The target is a FeoA-like domain protein from Corynebacterium, a member of a family associated with ferrous iron transport. Its binding site centres on an exposed loop, flanked by strands and a histidine-rich C-terminal tail.

Target sequence: MPHSPTTFGAQSSVGPLSDAPIGSPLTVAATSAPGLTRRLAELGIRPGVTVTVIQHTSGGGRVIDTGSARYAIDHRTLTRIEVHHHD

The starting binder is a nanobody, numbered sequentially along its chain: QVQLVESGGGLVQAGGSLRLSCTASGRLLSTFNVAWFRQAPGKEREFLATVTPSPGRTYYMDSVKGRFTISRDKGKNTVYLQMDSLKPEDTAVYYCTAHQPSYSFQQYWGQGTQVTVSS

Modelled complex:
């Protein structure tokens, strides 16, 4: 993960977990699909929870630390998890 | 813009200690999440520890918990990684990274400092 993508124009305090900075704790704001929302909540990934990206995997996937467990999540799913800056 | 420079790497015997420094110019690190990663040859970059903006909470990976300590300098624009009980498998280039909450997902990286632990 040599260098992050560029910073362009307007900055956002909210964005998809697929674009989140690695190693920074972030708060889940929303998940965008009802069935996926339930499955993620069962893993402890639900609005209000702090998650940290700790590793990149192939295909744009990431390992997410929830504080209690670590999960490898594929890129497409990561695009549907909205996070915001912690506090 | 933020420029990060790691320092304090070097050659050390197994069981020894090193303290790495991540110093920033341009912006105050006290308002940033700062994390340490390392990368050994042929491996993916590995997350080690993070400290949130001051006063800061810390998180550690299990592999380094109890051996490594991340902290902020009180007077300097610097974050440290104290590494104790070093093992040959800790040999890697160590990188700091910084991200300021509430403004963007922009993440800054240092150039890295080499740590080599001999057996």

All structures and effects described here come from computation, and none has been measured experimentally.

At the outset, the nanobody's framework residues Phe37, Phe47 and Trp109 cover target Ile22 and Gly23. In CDR3, binder His99 hydrogen-bonds to target Ser24, while binder Phe105 lies among target Ala20, Pro21, Val83 and His85.

Trial 1 makes N33F+T97K, and the predicted effect is strongly negative. Binder Asn33 in CDR1 rests against target Ser24, and binder Thr97 in CDR3 grazes target Ile22. With the larger side chains, no reliable pose emerges. Crowding of the target loop is plausible, but either swap could be responsible.

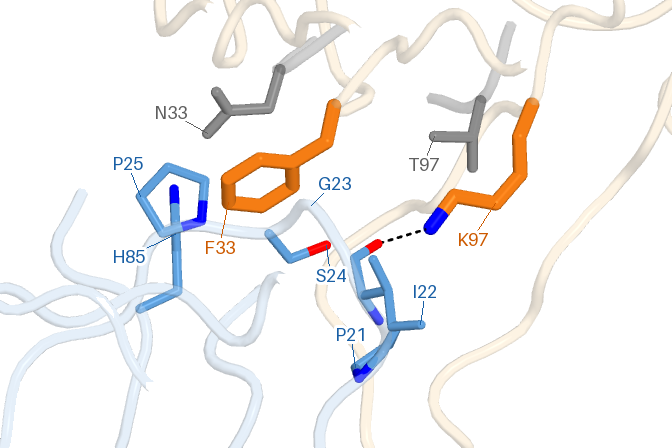
N33F+T97K near target Ile22 and Ser24, with old side chains gray, new ones orange and target residues blue. Dashes in these pictures mark polar contacts in a single prediction; the description keeps to bonds found in a majority of the models.

With Y59I in trial 2, the nanobody is predicted to bind far better. Tyr59 in CDR2 has no consistent contact with the target, whereas isoleucine packs against target Pro25. A compact, branched hydrocarbon probably suits the nonpolar proline ring. This variant becomes the working design.

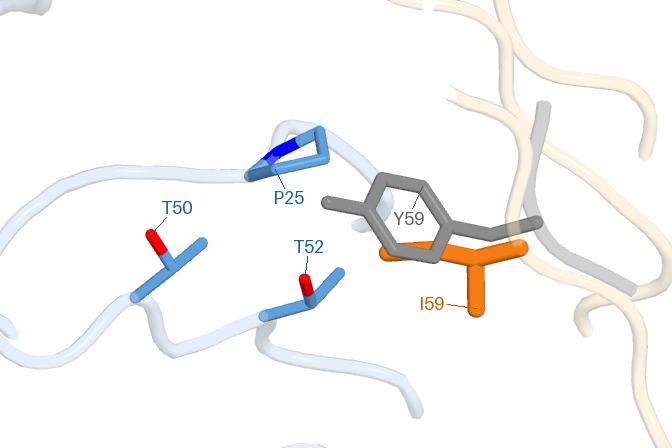
Y59I beside target Pro25, Thr50 and Thr52.

Trial 3 introduces Y103N, and computed binding goes down sharply. Tyr103 in CDR3 only brushes target His85. Asparagine meets target His86, but the pose shifts: binder Asn33 loses its hydrogen bond to target Ser24, and binder His99 leaves target Pro21. The tyrosine may help position CDR3 despite its slight contact.

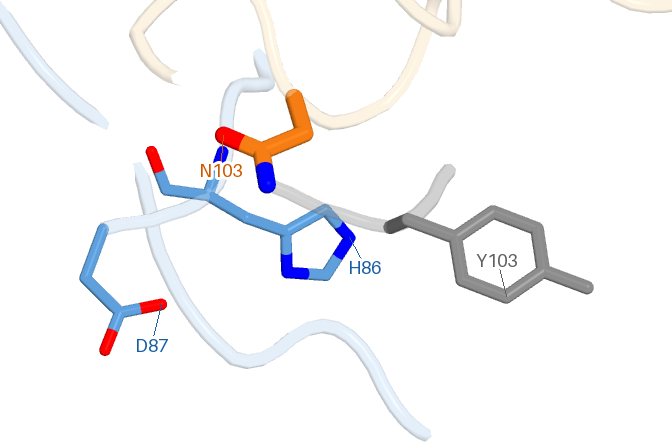
Y103N near target His86 and Asp87, with the old binder laid onto the new pose.

In trial 4, T97F makes the modelled interaction much weaker. The small threonine sits just within reach of target Ile22, and phenylalanine leaves no dependable pose. A hydrophobic neighbour does not guarantee room for an aromatic ring.

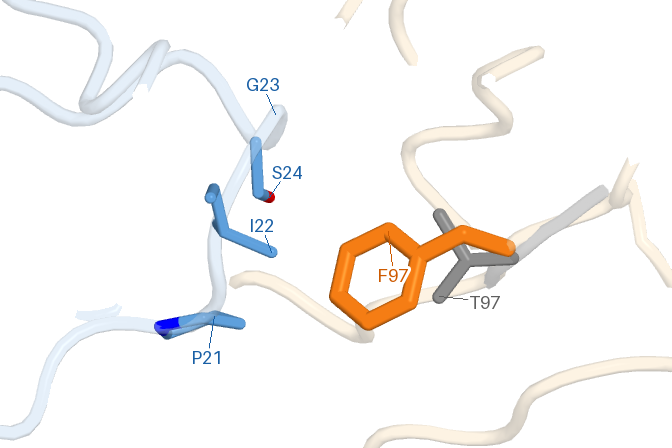
T97F near target Ile22 and Gly23, with the variant laid onto the earlier pose.

Trial 5 tests P101R, and the modelled interface deteriorates greatly. Pro101 in CDR3 lies against target His86 and Asp87. Arginine gains hydrogen bonds with target His85 and the backbone of Asp87, yet binder Phe105 loses target Gly15 and Val83, and binder Asn33 loses target Pro25. Proline restricts the backbone, so removing it may disturb packing farther along the loop.

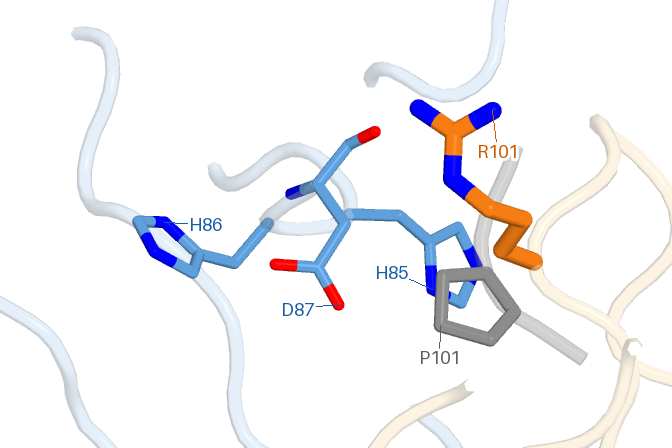
P101R beside target His85, His86 and Asp87.

The predicted effect of P53R+S102R in trial 6 is positive. Pro53 in CDR2 makes no lasting contact, but Arg53 forms a salt bridge with target Asp87. Arg102 in CDR3 keeps the backbone-to-backbone hydrogen bond that serine makes with target His85, and binder His99 gains contact with target Leu26. The charge pairing is an appealing explanation, although neither swap is tested alone. Both join Y59I in the working design.

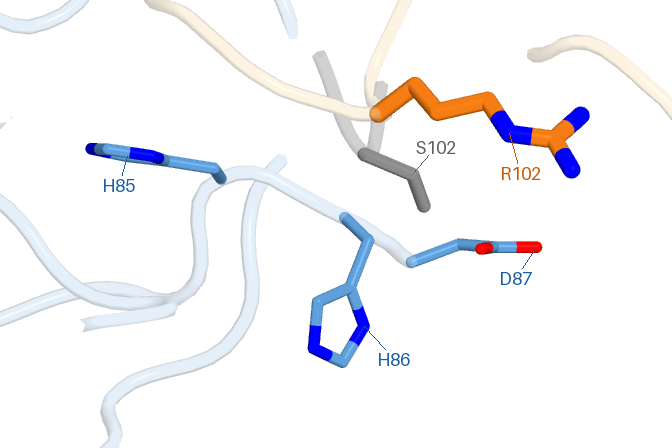
S102R beside target His85, His86 and Asp87.

Trial 7 combines T97S+P101F and is predicted to bind far worse. Serine removes a methyl group near target Ile22, while phenylalanine replaces the proline resting on target His86. No convincing pose results, and the two contributions cannot be separated.

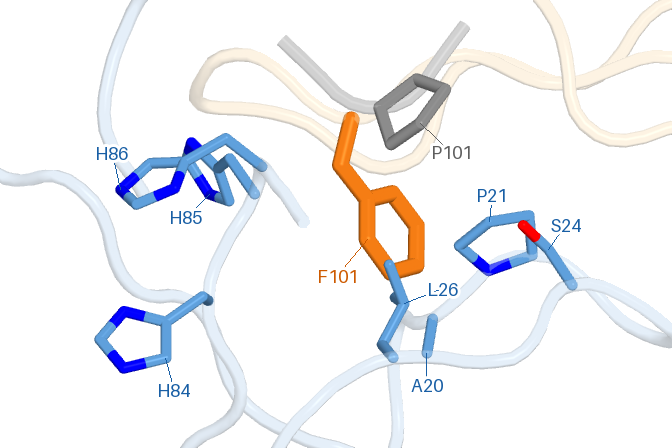
P101F near target His85 and His86, with the variant laid onto the earlier pose.

Computed binding goes down steeply with P101L in trial 8. Leucine is nonpolar, like the proline that meets target His86, yet the binder finds no trustworthy placement. This suggests that proline's shape or rigidity matters more than its hydrophobicity.

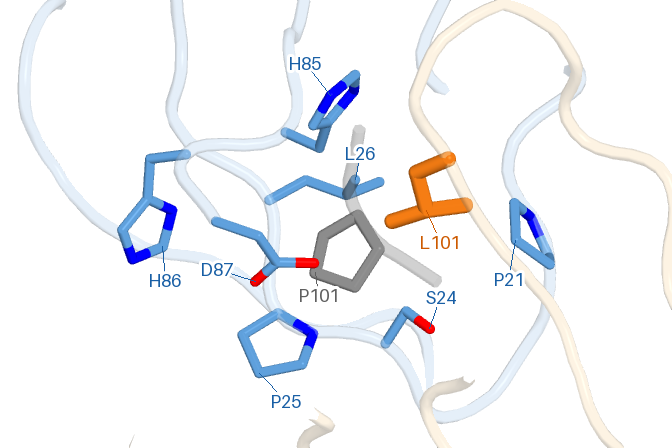
P101L near target Leu26, His85 and His86.

Trial 9 makes S104T, and the modelled interaction gets weaker. Serine and threonine at this CDR3 position both skim target His85, so the contacts do not explain the loss.

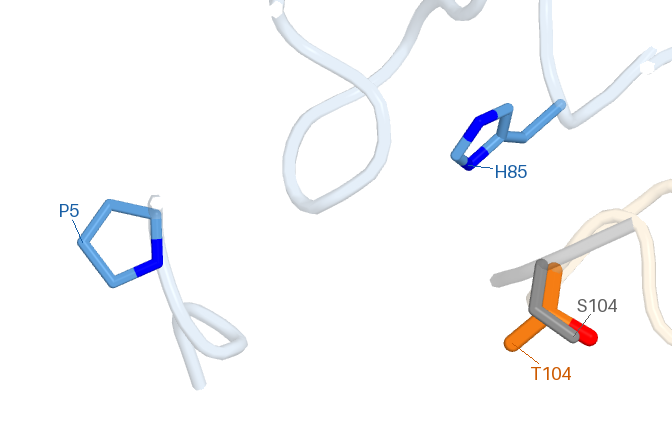
S104T near target Pro5 and His85.

For T50I+F105L in trial 10, the predicted effect is heavily negative. Binder Thr50 in CDR2 hydrogen-bonds to the backbone of target Gly23 and touches Pro25. Binder Phe105 now spans target Gly15, Pro16, Asp19, Ala20, Pro21, Leu26, Val83 and His85. The swaps remove both a hydroxyl and a broad aromatic surface, and either loss could explain why no reliable pose remains.

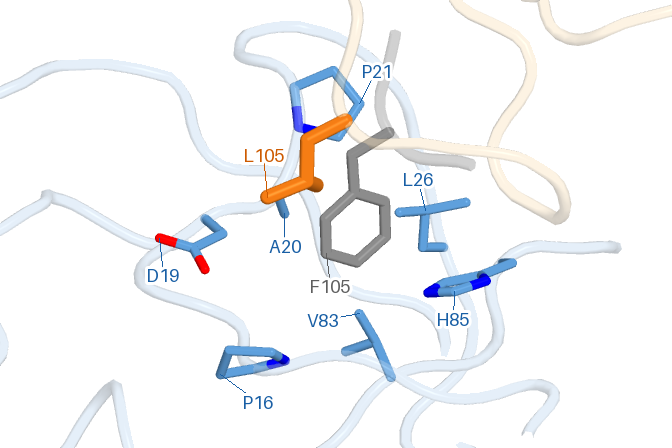
F105L near target Pro21, Leu26 and Val83, with the variant laid onto the earlier pose.

With S104Y in trial 11, the modelled interface deteriorates severely. Serine's light contact with target His85 gives way to an uncertain pose. Since threonine is also unfavorable here, the loop may need a small, unbranched residue next to binder Phe105.

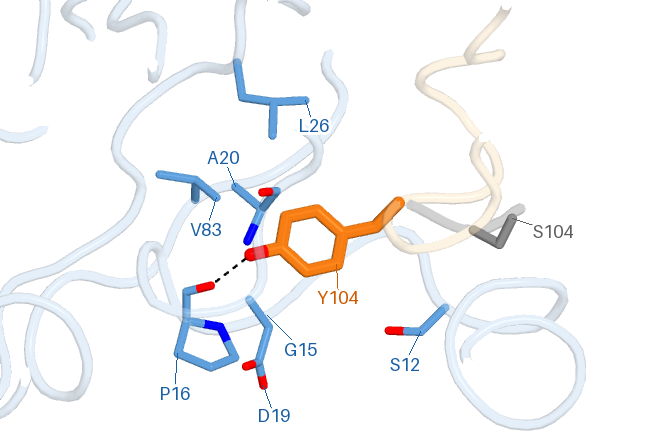
S104Y with target Gly15, Pro16 and Asp19.

Trial 12 pairs P101T+Y103L, and computed binding goes down a long way. The binder gives up the proline against target His86 and the tyrosine bordering target His85, and no credible pose is found. Both positions have proved sensitive individually, so neither can take sole blame.

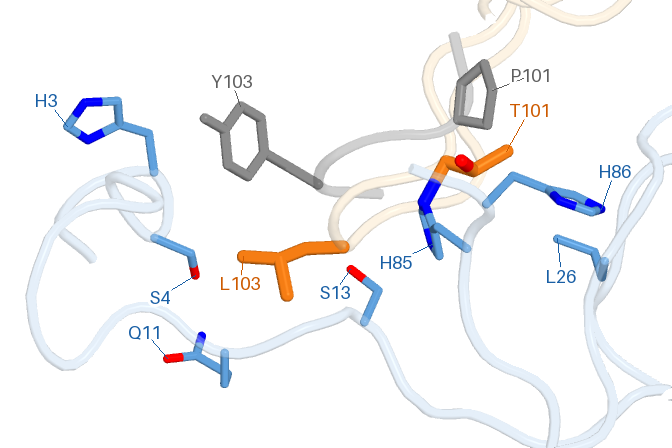
P101T+Y103L near target His85 and His86.

P101D, in trial 13, is predicted to bind much worse. Proline's contact with target His86 is again replaced by an unresolved pose. Aspartate might repel target Asp87, but arginine and leucine also fare badly here, making loss of the proline the simpler inference.

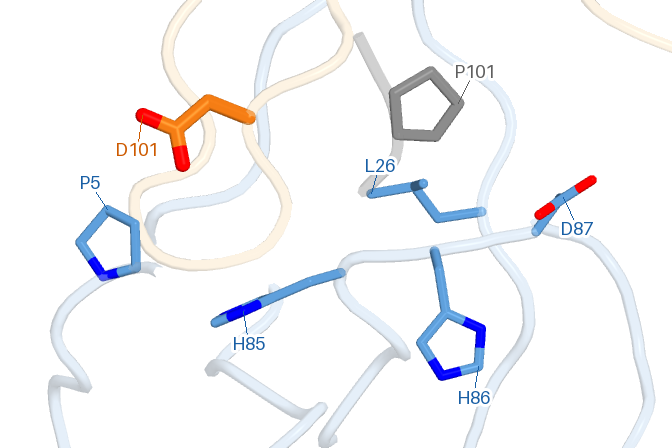
P101D near target His86 and Asp87, with the variant laid onto the earlier pose.

In trial 14, Y103R+F105L leaves the modelled interaction far weaker. Arg103, like tyrosine, only grazes target His85, while Leu105 retains just target Asp19 and Pro21 from phenylalanine's broad patch. Binder His99 also loses target Leu26, and binder Pro101 loses target His86. Leucine appears too small to cover this surface, though the tyrosine swap may contribute.

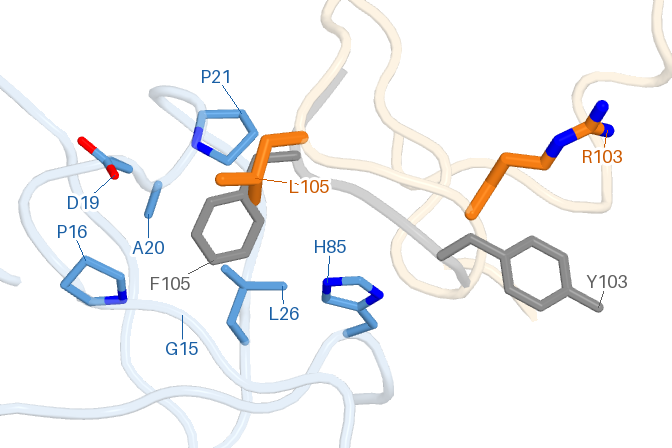
F105L+Y103R near target Asp19, Pro21 and His85.

Trial 15 makes Y103H+F105R, with a large negative predicted effect. His103 lightly touches the target's tail. Arg105 forms a salt bridge with target Asp19 and contacts His85, and binder Arg102 pairs with target Asp87. However, most of phenylalanine's packing disappears, as does binder Pro101's contact with target His86. The new salt bridges seem unable to offset the combined losses.

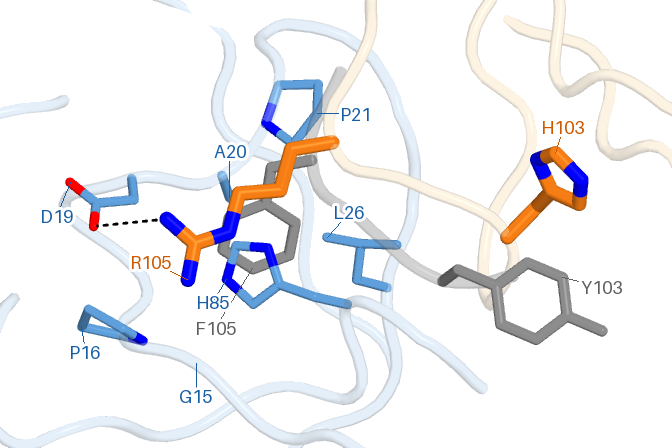
F105R+Y103H near target Asp19, Pro21 and His85.

Under A35I+Y103I in trial 16, the modelled interface deteriorates markedly. Ile35 in CDR1 touches target Gly23, as alanine does, and Ile103 brushes target Gln11 to Ser13 as well as His85. The pose shifts, adding a backbone hydrogen bond between binder Phe47 and target Ile54, but binder Phe37, Thr50 and His99 lose target Gly23, Pro25 and Leu26, respectively. Either added bulk at position 35 or loss of the tyrosine could drive the movement.

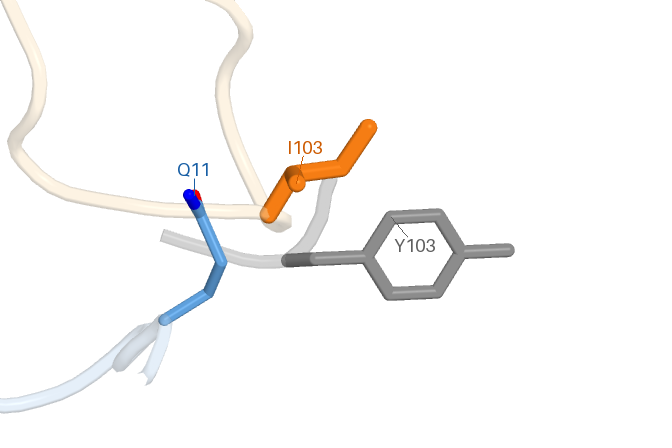
Y103I near target Gln11, with the old binder laid onto the new pose.

The best design overall carries P53R+Y59I+S102R. It is predicted to bind far better than the starting nanobody, with moderate confidence in the modelled interface.

Final sequence: QVQLVESGGGLVQAGGSLRLSCTASGRLLSTFNVAWFRQAPGKEREFLATVTRSPGRTIYMDSVKGRFTISRDKGKNTVYLQMDSLKPEDTAVYYCTAHQPRYSFQQYWGQGTQVTVSS

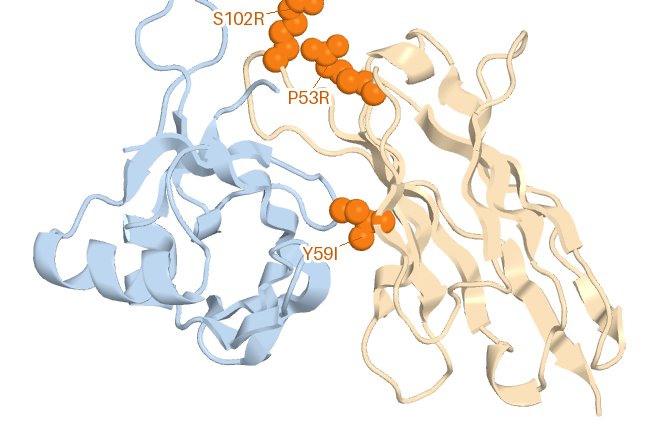
The final complex, with the target pale blue, the binder pale orange and side chains that differ from the start as orange spheres.

For this target, the predictions favor a close fit around its Pro21 to Pro25 loop. Binder Phe37, Phe47 and Trp109 supply aromatic cover, while Asn33, Thr50, His99 and Gln107 provide hydrogen bonds. A branched hydrophobic residue at binder position 59, against target Pro25, is the clearest single gain. Binder Phe105 offers a broad ring to the patch around target Pro21, Leu26 and Val83, although its replacements are tested only alongside other swaps.

At the edges, the favored design pairs binder Arg53 with target Asp87 and binder Asp62 with target Arg70, and holds target His85 through the backbone of binder Arg102. The predictions also favor keeping Pro101, Tyr103 and Ser104, which probably shape CDR3. They argue against bulk at binder position 97, and against gaining polar contacts at the expense of established packing.